The target was A-type ATP synthase subunit F from unclassified Candidatus Bathyarchaeota.

Target sequence: MEIALVAEKDTVTCFKLAGLKRVYSVKNAGEAEKLVNELLKESNLGVILIAERFIDQIHGMMDKIAERKYPLIIPIPGMLAPAAVKTDFIVELIRRKTGVEVKL

Starting minibinder sequence: MDEEEKIEKELKKELKKIKKEMDEIIEEVKKEIKNKSKEEKKELIIEFAAIIILIGSVYARKFLKKYFSGKAYIKIMAFAIKYANKIFELYDKN

A model of the two together, with the target as the first chain:
Amino acid sequence: MEIALVAEKDTVTCFKLAGLKRVYSVKNAGEAEKLVNELLKESNLGVILIAERFIDQIHGMMDKIAERKYPLIIPIPGMLAPAAVKTDFIVELIRRKTGVEVKL
Amino acid sequence: MDEEEKIEKELKKELKKIKKEMDEIIEEVKKEIKNKSKEEKKELIIEFAAIIILIGSVYARKFLKKYFSGKAYIKIMAFAIKYANKIFELYDKN
């Protein structure tokens, strides 16, 4: 079971240095969509991390074909992009799923 | 105190907090998978691995914005990736 990342070059470089082996640099949302389609053909991916700037285009595609339970496609904040992920939602999800209080 | 020293001291403090939270999540995952089918275990493991990465990304981004430190960002994400892989090992070994 593996984790893959699809993001812009700077984010990819940081995650590669952080030890993530499966990293893919893309220049725009169209490239991200094409690459995600190829990755979905693999059977060993659990999670695909995607730069949040690309997520709207990918989510629209997944809504049309999504009977899949995995891989999960997870938006992550890029190094230089404004944060769009709502921490209140994440904290509540964690509490509901785990009972663990995460203090962000 | 020099700014790099201040950042490193804060990073160590945050990593201890993050470790405690992620250790708690791992213990909950171990409890949740005990009475699950193989497919249910896979779904749960994937969800928790994703949650671990999301936690790490939020902390890493917060640190980057406050201190403008790519080094701290990388260290936090490396920590989160290590923990996500620990969660995958619970499935792969069972």

Every structure and every judgment of binding here came from computation, not experiment.

## Trial 1: Position 42

The first change put tryptophan in place of the binder's Lys42, which lay against target Met1 and Tyr70 and hydrogen bonded to the latter. The variant was inferior by the score, so the starting design remained the incumbent, the best so far. Tryptophan kept both neighbors and reached target Gly46, but lost the hydrogen bond. Its bulky ring may have fitted poorly here.

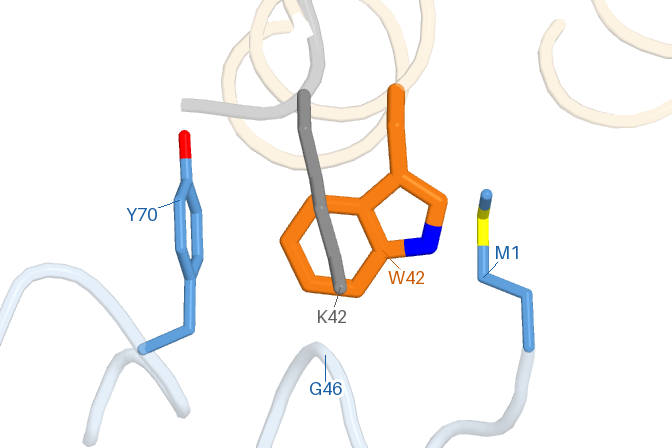
Tryptophan (orange) in place of binder Lys42 (gray), with target Met1, Gly46 and Tyr70 in blue. Each close-up shows one of several predicted models, with close polar atoms joined by dashes; a bond that most other predictions lack is treated as absent in the text.

## Trial 2: Positions 28 and 74

The binder received isoleucine in place of Glu28, which touched target Thr98, and valine in place of Ile74, which touched target Cys14, Leu17 and Ala18. The pair was computed to be about neutral and was not kept. Ile28 only grazed target Thr98 and Val100, while Val74, a carbon shorter than isoleucine, retained the same partners.

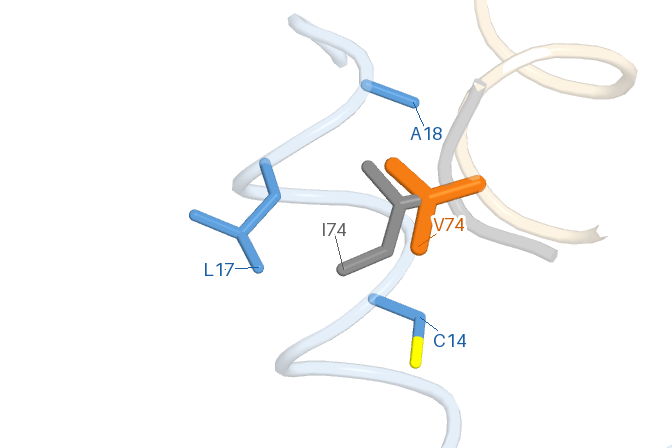
Valine in place of binder Ile74, with target Cys14, Leu17 and Ala18.

## Trial 3: Position 50

Tyrosine was tried in place of Ala50, on the binder's second helix, where the methyl group met target Val47 and Ile74. The calculation strongly disfavored it, and it was discarded. The ring touched target Leu72 and Ile74, while binder Leu54 and Ser57 lost contact with target Ile74 and Pro77, respectively. A large side chain probably crowded this closely fitted region and disturbed the packing along the helix.

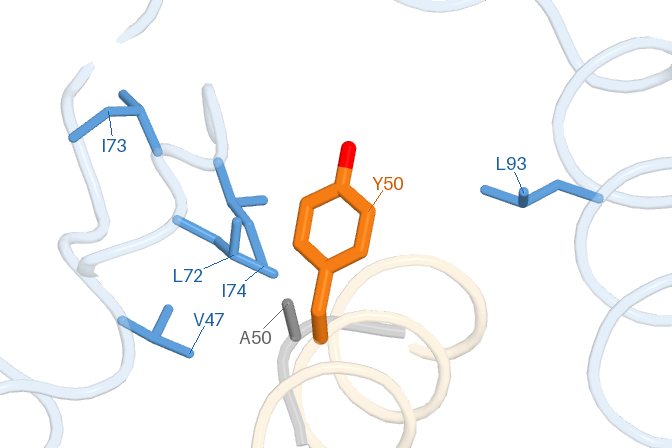
Tyrosine in place of binder Ala50, with target residues including Val47, Leu72 and Ile74.

## Trial 4: Position 64

This trial put isoleucine in place of binder Leu64, which rested on target Met79. Affinity was expected to stay about the same, and the incumbent stood. Isoleucine merely brushed target Gly78 and Met79, suggesting that close packing at this position contributed little.

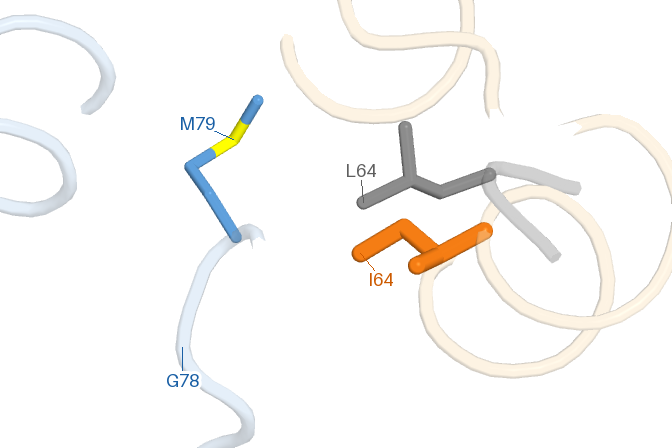
Isoleucine in place of binder Leu64, with target Gly78 and Met79.

## Trial 5: Positions 17 and 74

Arginine in place of binder Lys17, which scarcely reached target Lys103, accompanied valine in place of binder Ile74, which met target Cys14, Leu17 and Ala18. The score was roughly level, and neither change was retained. Both new residues reproduced the old contacts, plausibly because each preserved the original chemistry.

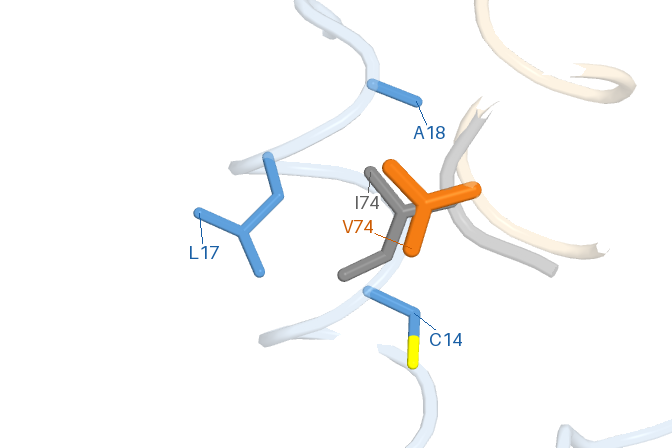
Valine in place of binder Ile74, beside target Cys14, Leu17 and Ala18.

## Trial 6: Positions 43 and 61

The binder took leucine in place of Glu43 and valine in place of Arg61. The glutamate had formed a salt bridge with target Lys69. The arginine had touched target Pro77, Pro82 and Ala83 and hydrogen bonded to the backbone of Gly78 and Ala81 in that same loop.

The calculation showed no clear preference, leaving the incumbent in place. Leu43 lay against target Lys69 and Tyr70, and Val61 kept only target Pro77. New contacts, including a hydrogen bond from binder Lys62 to the backbone of target Leu104, may have offset the polar losses.

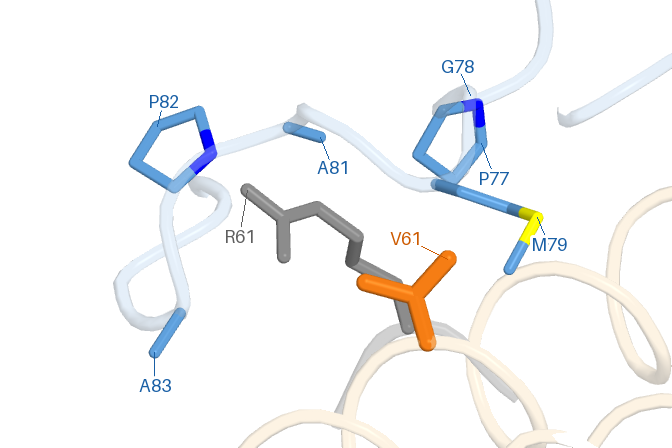
Valine in place of binder Arg61, with target loop residues including Pro77, Gly78, Ala81 and Pro82.

## Trial 7: Position 28

Threonine went in place of binder Glu28, a first-helix neighbor of target Thr98. Computed to be essentially neutral, the change was dropped. The shorter residue hardly reached that neighbor, which implied that the original contact was of little value.

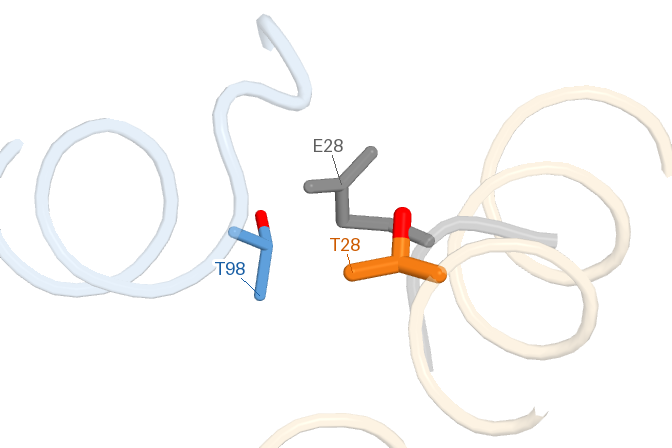
Threonine in place of binder Glu28, with target Thr98.

## Trial 8: Positions 59 and 70

Methionine in place of binder Tyr59 was paired with isoleucine in place of binder Gly70. The tyrosine had touched target Leu104 and hydrogen bonded to the backbone of target Lys103; the glycine had just grazed target Met79. The variant about matched the incumbent by the score and was set aside. Met59 kept the packing without the hydrogen bond, and Ile70 settled against target Met79. A loss and a gain may have canceled, or both may have been small.

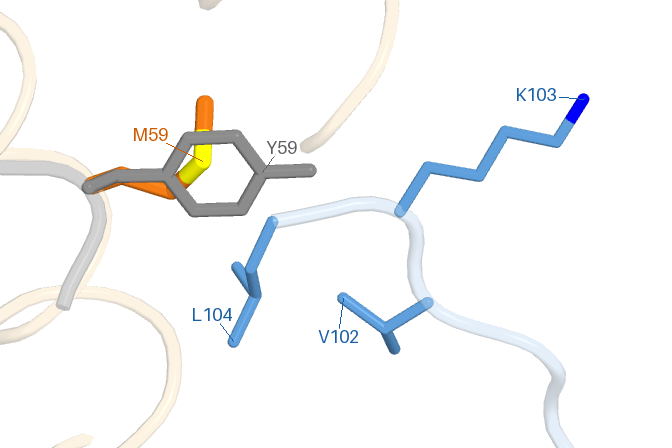
Methionine in place of binder Tyr59, with target Val102, Lys103 and Leu104.

## Trial 9: Position 42

Leucine was tried in place of binder Lys42, the neighbor of target Met1 and hydrogen-bond partner of target Tyr70. Predicted affinity hardly moved, and lysine stayed. Leucine touched both residues but could not form the hydrogen bond. The earlier tryptophan penalty therefore more likely reflected size or shape than the loss of that bond.

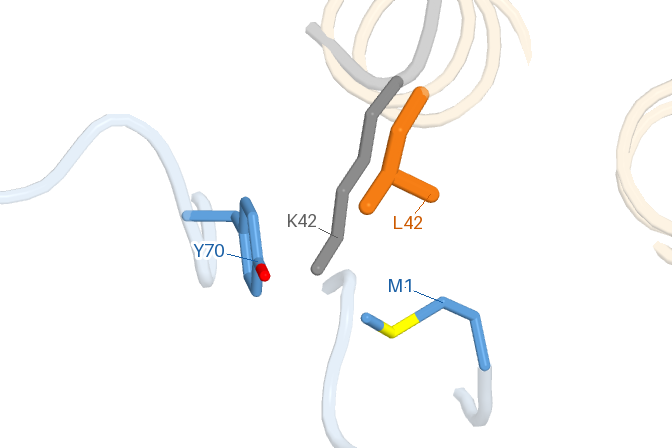
Leucine in place of binder Lys42, with target Met1 and Tyr70.

## Trial 10: Position 39

The next change was glutamine in place of binder Glu39, which also hydrogen bonded to target Tyr70. It was neither favored nor disfavored by the calculation and was not adopted. Glutamine made no lasting contact, and binder Lys42 also parted from the tyrosine, further suggesting that these hydrogen bonds were dispensable.

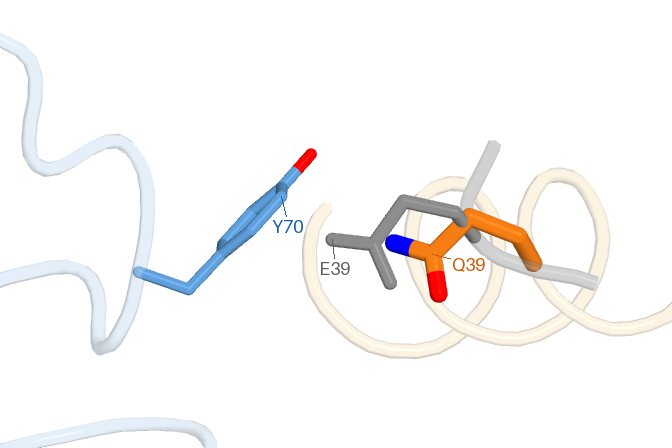
Glutamine in place of binder Glu39, with target Tyr70.

## Trial 11: Position 24

Aspartate went in place of binder Glu24, which only skimmed target Val100. The designs were comparable by the score, so the incumbent remained. Aspartate preserved the charge and the marginal contact, presumably leaving the interface much as it was.

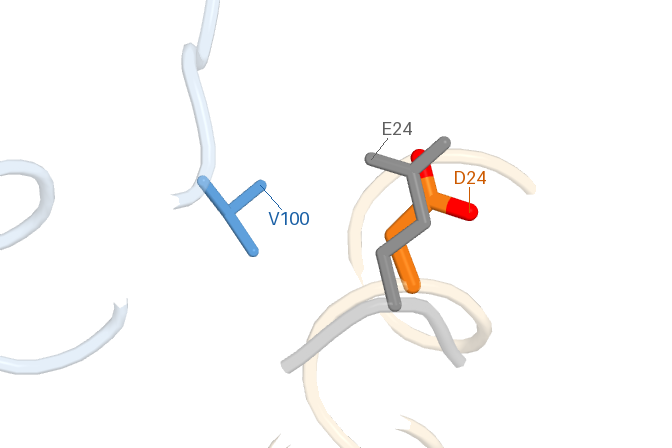
Aspartate in place of binder Glu24, with target Val100.

## Trial 12: Positions 28 and 47

The binder received phenylalanine in place of Glu28, beside target Thr98, and leucine in place of Glu47, the salt-bridge partner of target Lys97. Little effect on affinity was expected, and neither was kept. Phe28 lay on target Lys97 and Thr98, and Leu47 on target Leu72 and Lys97. Lysine has a long hydrocarbon stem, so nonpolar packing may have compensated for the missing ion pair.

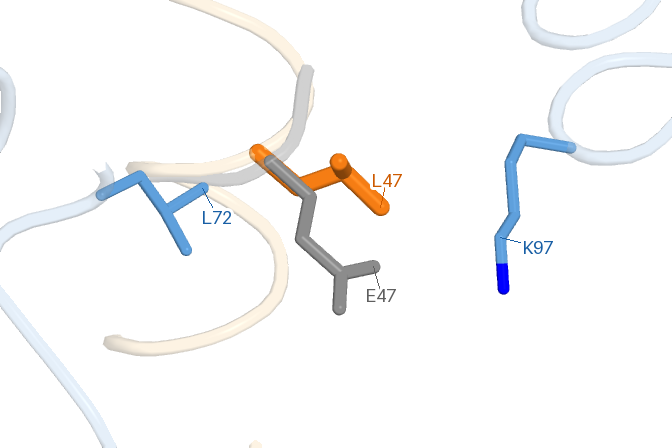
Leucine in place of binder Glu47, with target Leu72 and Lys97.

## Trial 13: Positions 50 and 92

Leucine in place of binder Ala50, which touched target Val47 and Ile74, came with glutamate in place of binder Asp92, which had no regular partner. The combination was computed to be unfavorable and was rejected. Leu50 kept alanine's partners, but binder Lys42 separated from target Tyr70, and binder Ile46 from target Leu72. Glu92 remained outside the interface. Crowding at position 50 was the likelier cause, as with tyrosine, although this trial did not isolate it.

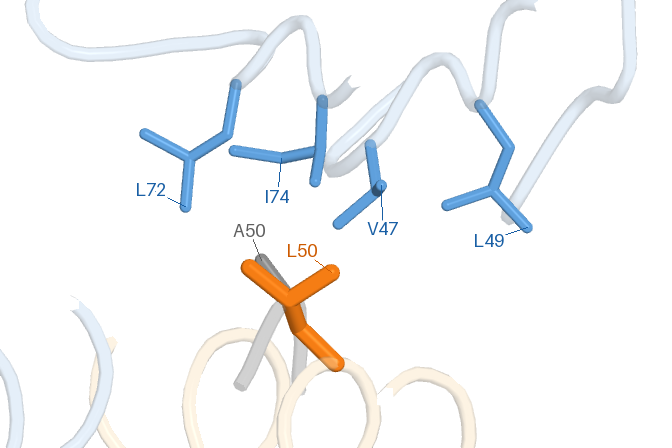
Leucine in place of binder Ala50, with target Val47, Leu49, Leu72 and Ile74.

## Trial 14: Position 60

Leucine was tried in place of Ala60, a residue of the binder's second helix with no consistent target contact. The change was expected to enhance affinity, and the variant became the incumbent. Leu60 reached target Pro77, while binder Tyr73 and Ile81 picked up target Gly78 and Phe15, respectively. Covering the nonpolar proline ring, together with these adjustments, apparently outweighed the contacts lost by binder Arg61 and Leu64.

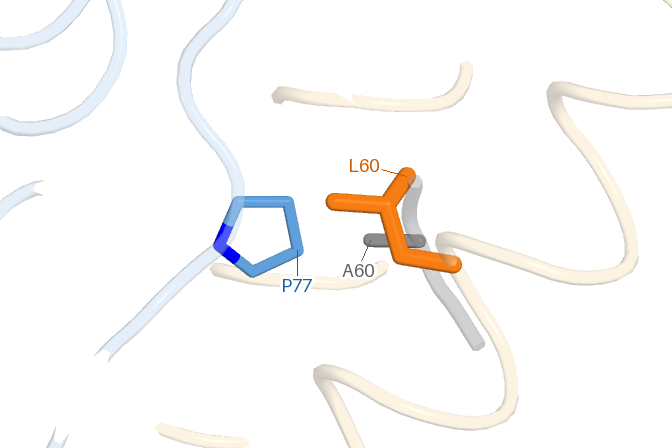
Leucine in place of binder Ala60, with target Pro77.

## Trial 15: Position 74

With Leu60 now present, valine went in place of binder Ile74, which faced target Cys14, Leu17 and Ala18. The score was practically unchanged, and isoleucine was retained. Valine met the same residues, so the extra carbon seemed unnecessary against this target helix.

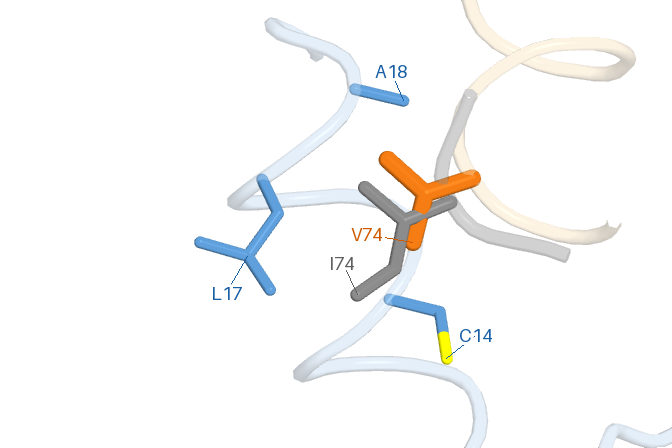
Valine in place of binder Ile74, facing target Cys14, Leu17 and Ala18.

## Trial 16: Positions 55 and 70

The binder took leucine in place of Ile55 and methionine in place of Gly70. Ile55 had touched target Ile94 at the start but had no stable contact in the incumbent, and Gly70 only brushed target Met79. This variant was superior by the score and became the incumbent.

Leu55 nestled against target Ile94 and Val102, and Met70 extended from the third helix to target Cys14. The binder's first helix also gained contacts with target Thr98 and Val100. Better nonpolar coverage probably explained the result, but neither change could be credited alone.

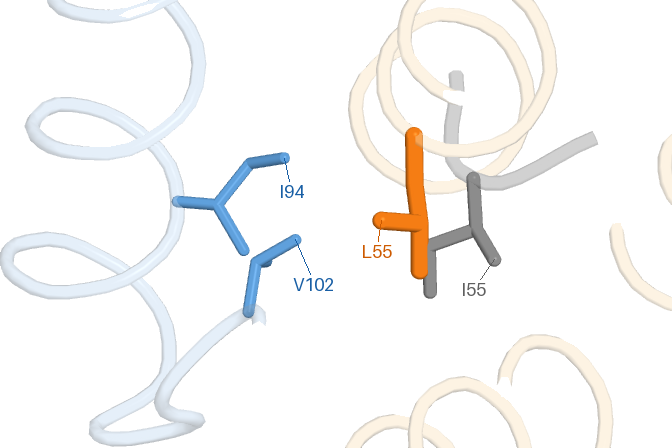
Leucine in place of binder Ile55, with target Ile94 and Val102.

## Trial 17: Position 14

Isoleucine went in place of Glu14, on the binder's first helix and without a persistent target partner. The calculation was indifferent, and the change was dropped. Isoleucine did not engage the target either, so its hydrophobic surface presumably had nothing there to cover.

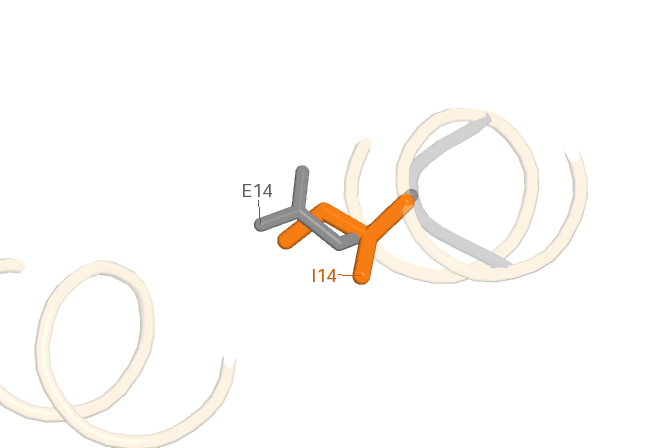
Isoleucine in place of binder Glu14, with no target residue near enough to show.

## Trial 18: Positions 45 and 53

Threonine in place of binder Ile45, which made no sustained contact, was combined with leucine in place of binder Ile53, which touched target Leu49. The pair was computed to be about neutral, and the incumbent held. Thr45 stayed unengaged, whereas Leu53 touched target Ile3 and Val47 as well as Leu49. The contacts did not explain why this wider reach brought no gain.

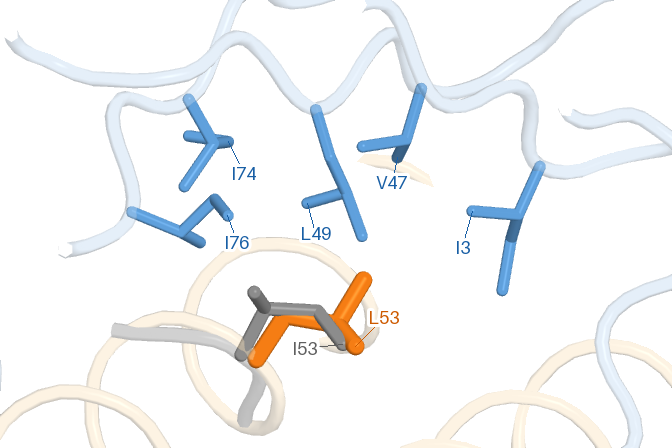
Leucine in place of binder Ile53, with target residues including Ile3, Val47 and Leu49.

## The resulting design

The best design came from trial 16 and carried leucine in place of Ile55, leucine in place of Ala60 and methionine in place of Gly70. It was far superior to the start by the score, and its interface was predicted with confidence.

Final sequence: MDEEEKIEKELKKELKKIKKEMDEIIEEVKKEIKNKSKEEKKELIIEFAAIIILLGSVYLRKFLKKYFSMKAYIKIMAFAIKYANKIFELYDKN

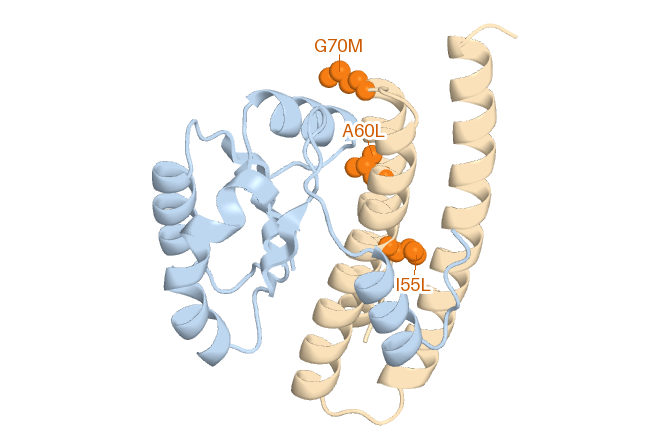
The whole final complex, with the target pale blue, the binder pale orange and the side chains that differ from the start as orange spheres.

## What the predictions favored

The predictions favored broad nonpolar contact with this target. At the center, binder Ile46, Ala50, Ile53 and Leu54 covered a surface including target Leu49, Leu72 and Ile74. Binder Ile51, Leu55, Val58 and Tyr59 held the target's last helix and tail, while binder Tyr73, Ile74, Met77 and Ile81 covered the region around target Cys14 and Phe15. The gains came from hydrophobic side chains within reach of nonpolar partners: binder Leu60 against target Pro77 and, tested only together, binder Leu55 against target Ile94 and Val102 with binder Met70 against target Cys14.

The calculation preferred small alanine at binder position 50, where tyrosine and probably leucine were best avoided. Binder position 42 accepted lysine or leucine but disfavored tryptophan, and position 74 took isoleucine or valine. Polar contacts from binder positions 39, 43, 47, 59 and 61 appeared replaceable, though mostly in paired changes, and added hydrophobicity out of the target's reach brought no predicted benefit.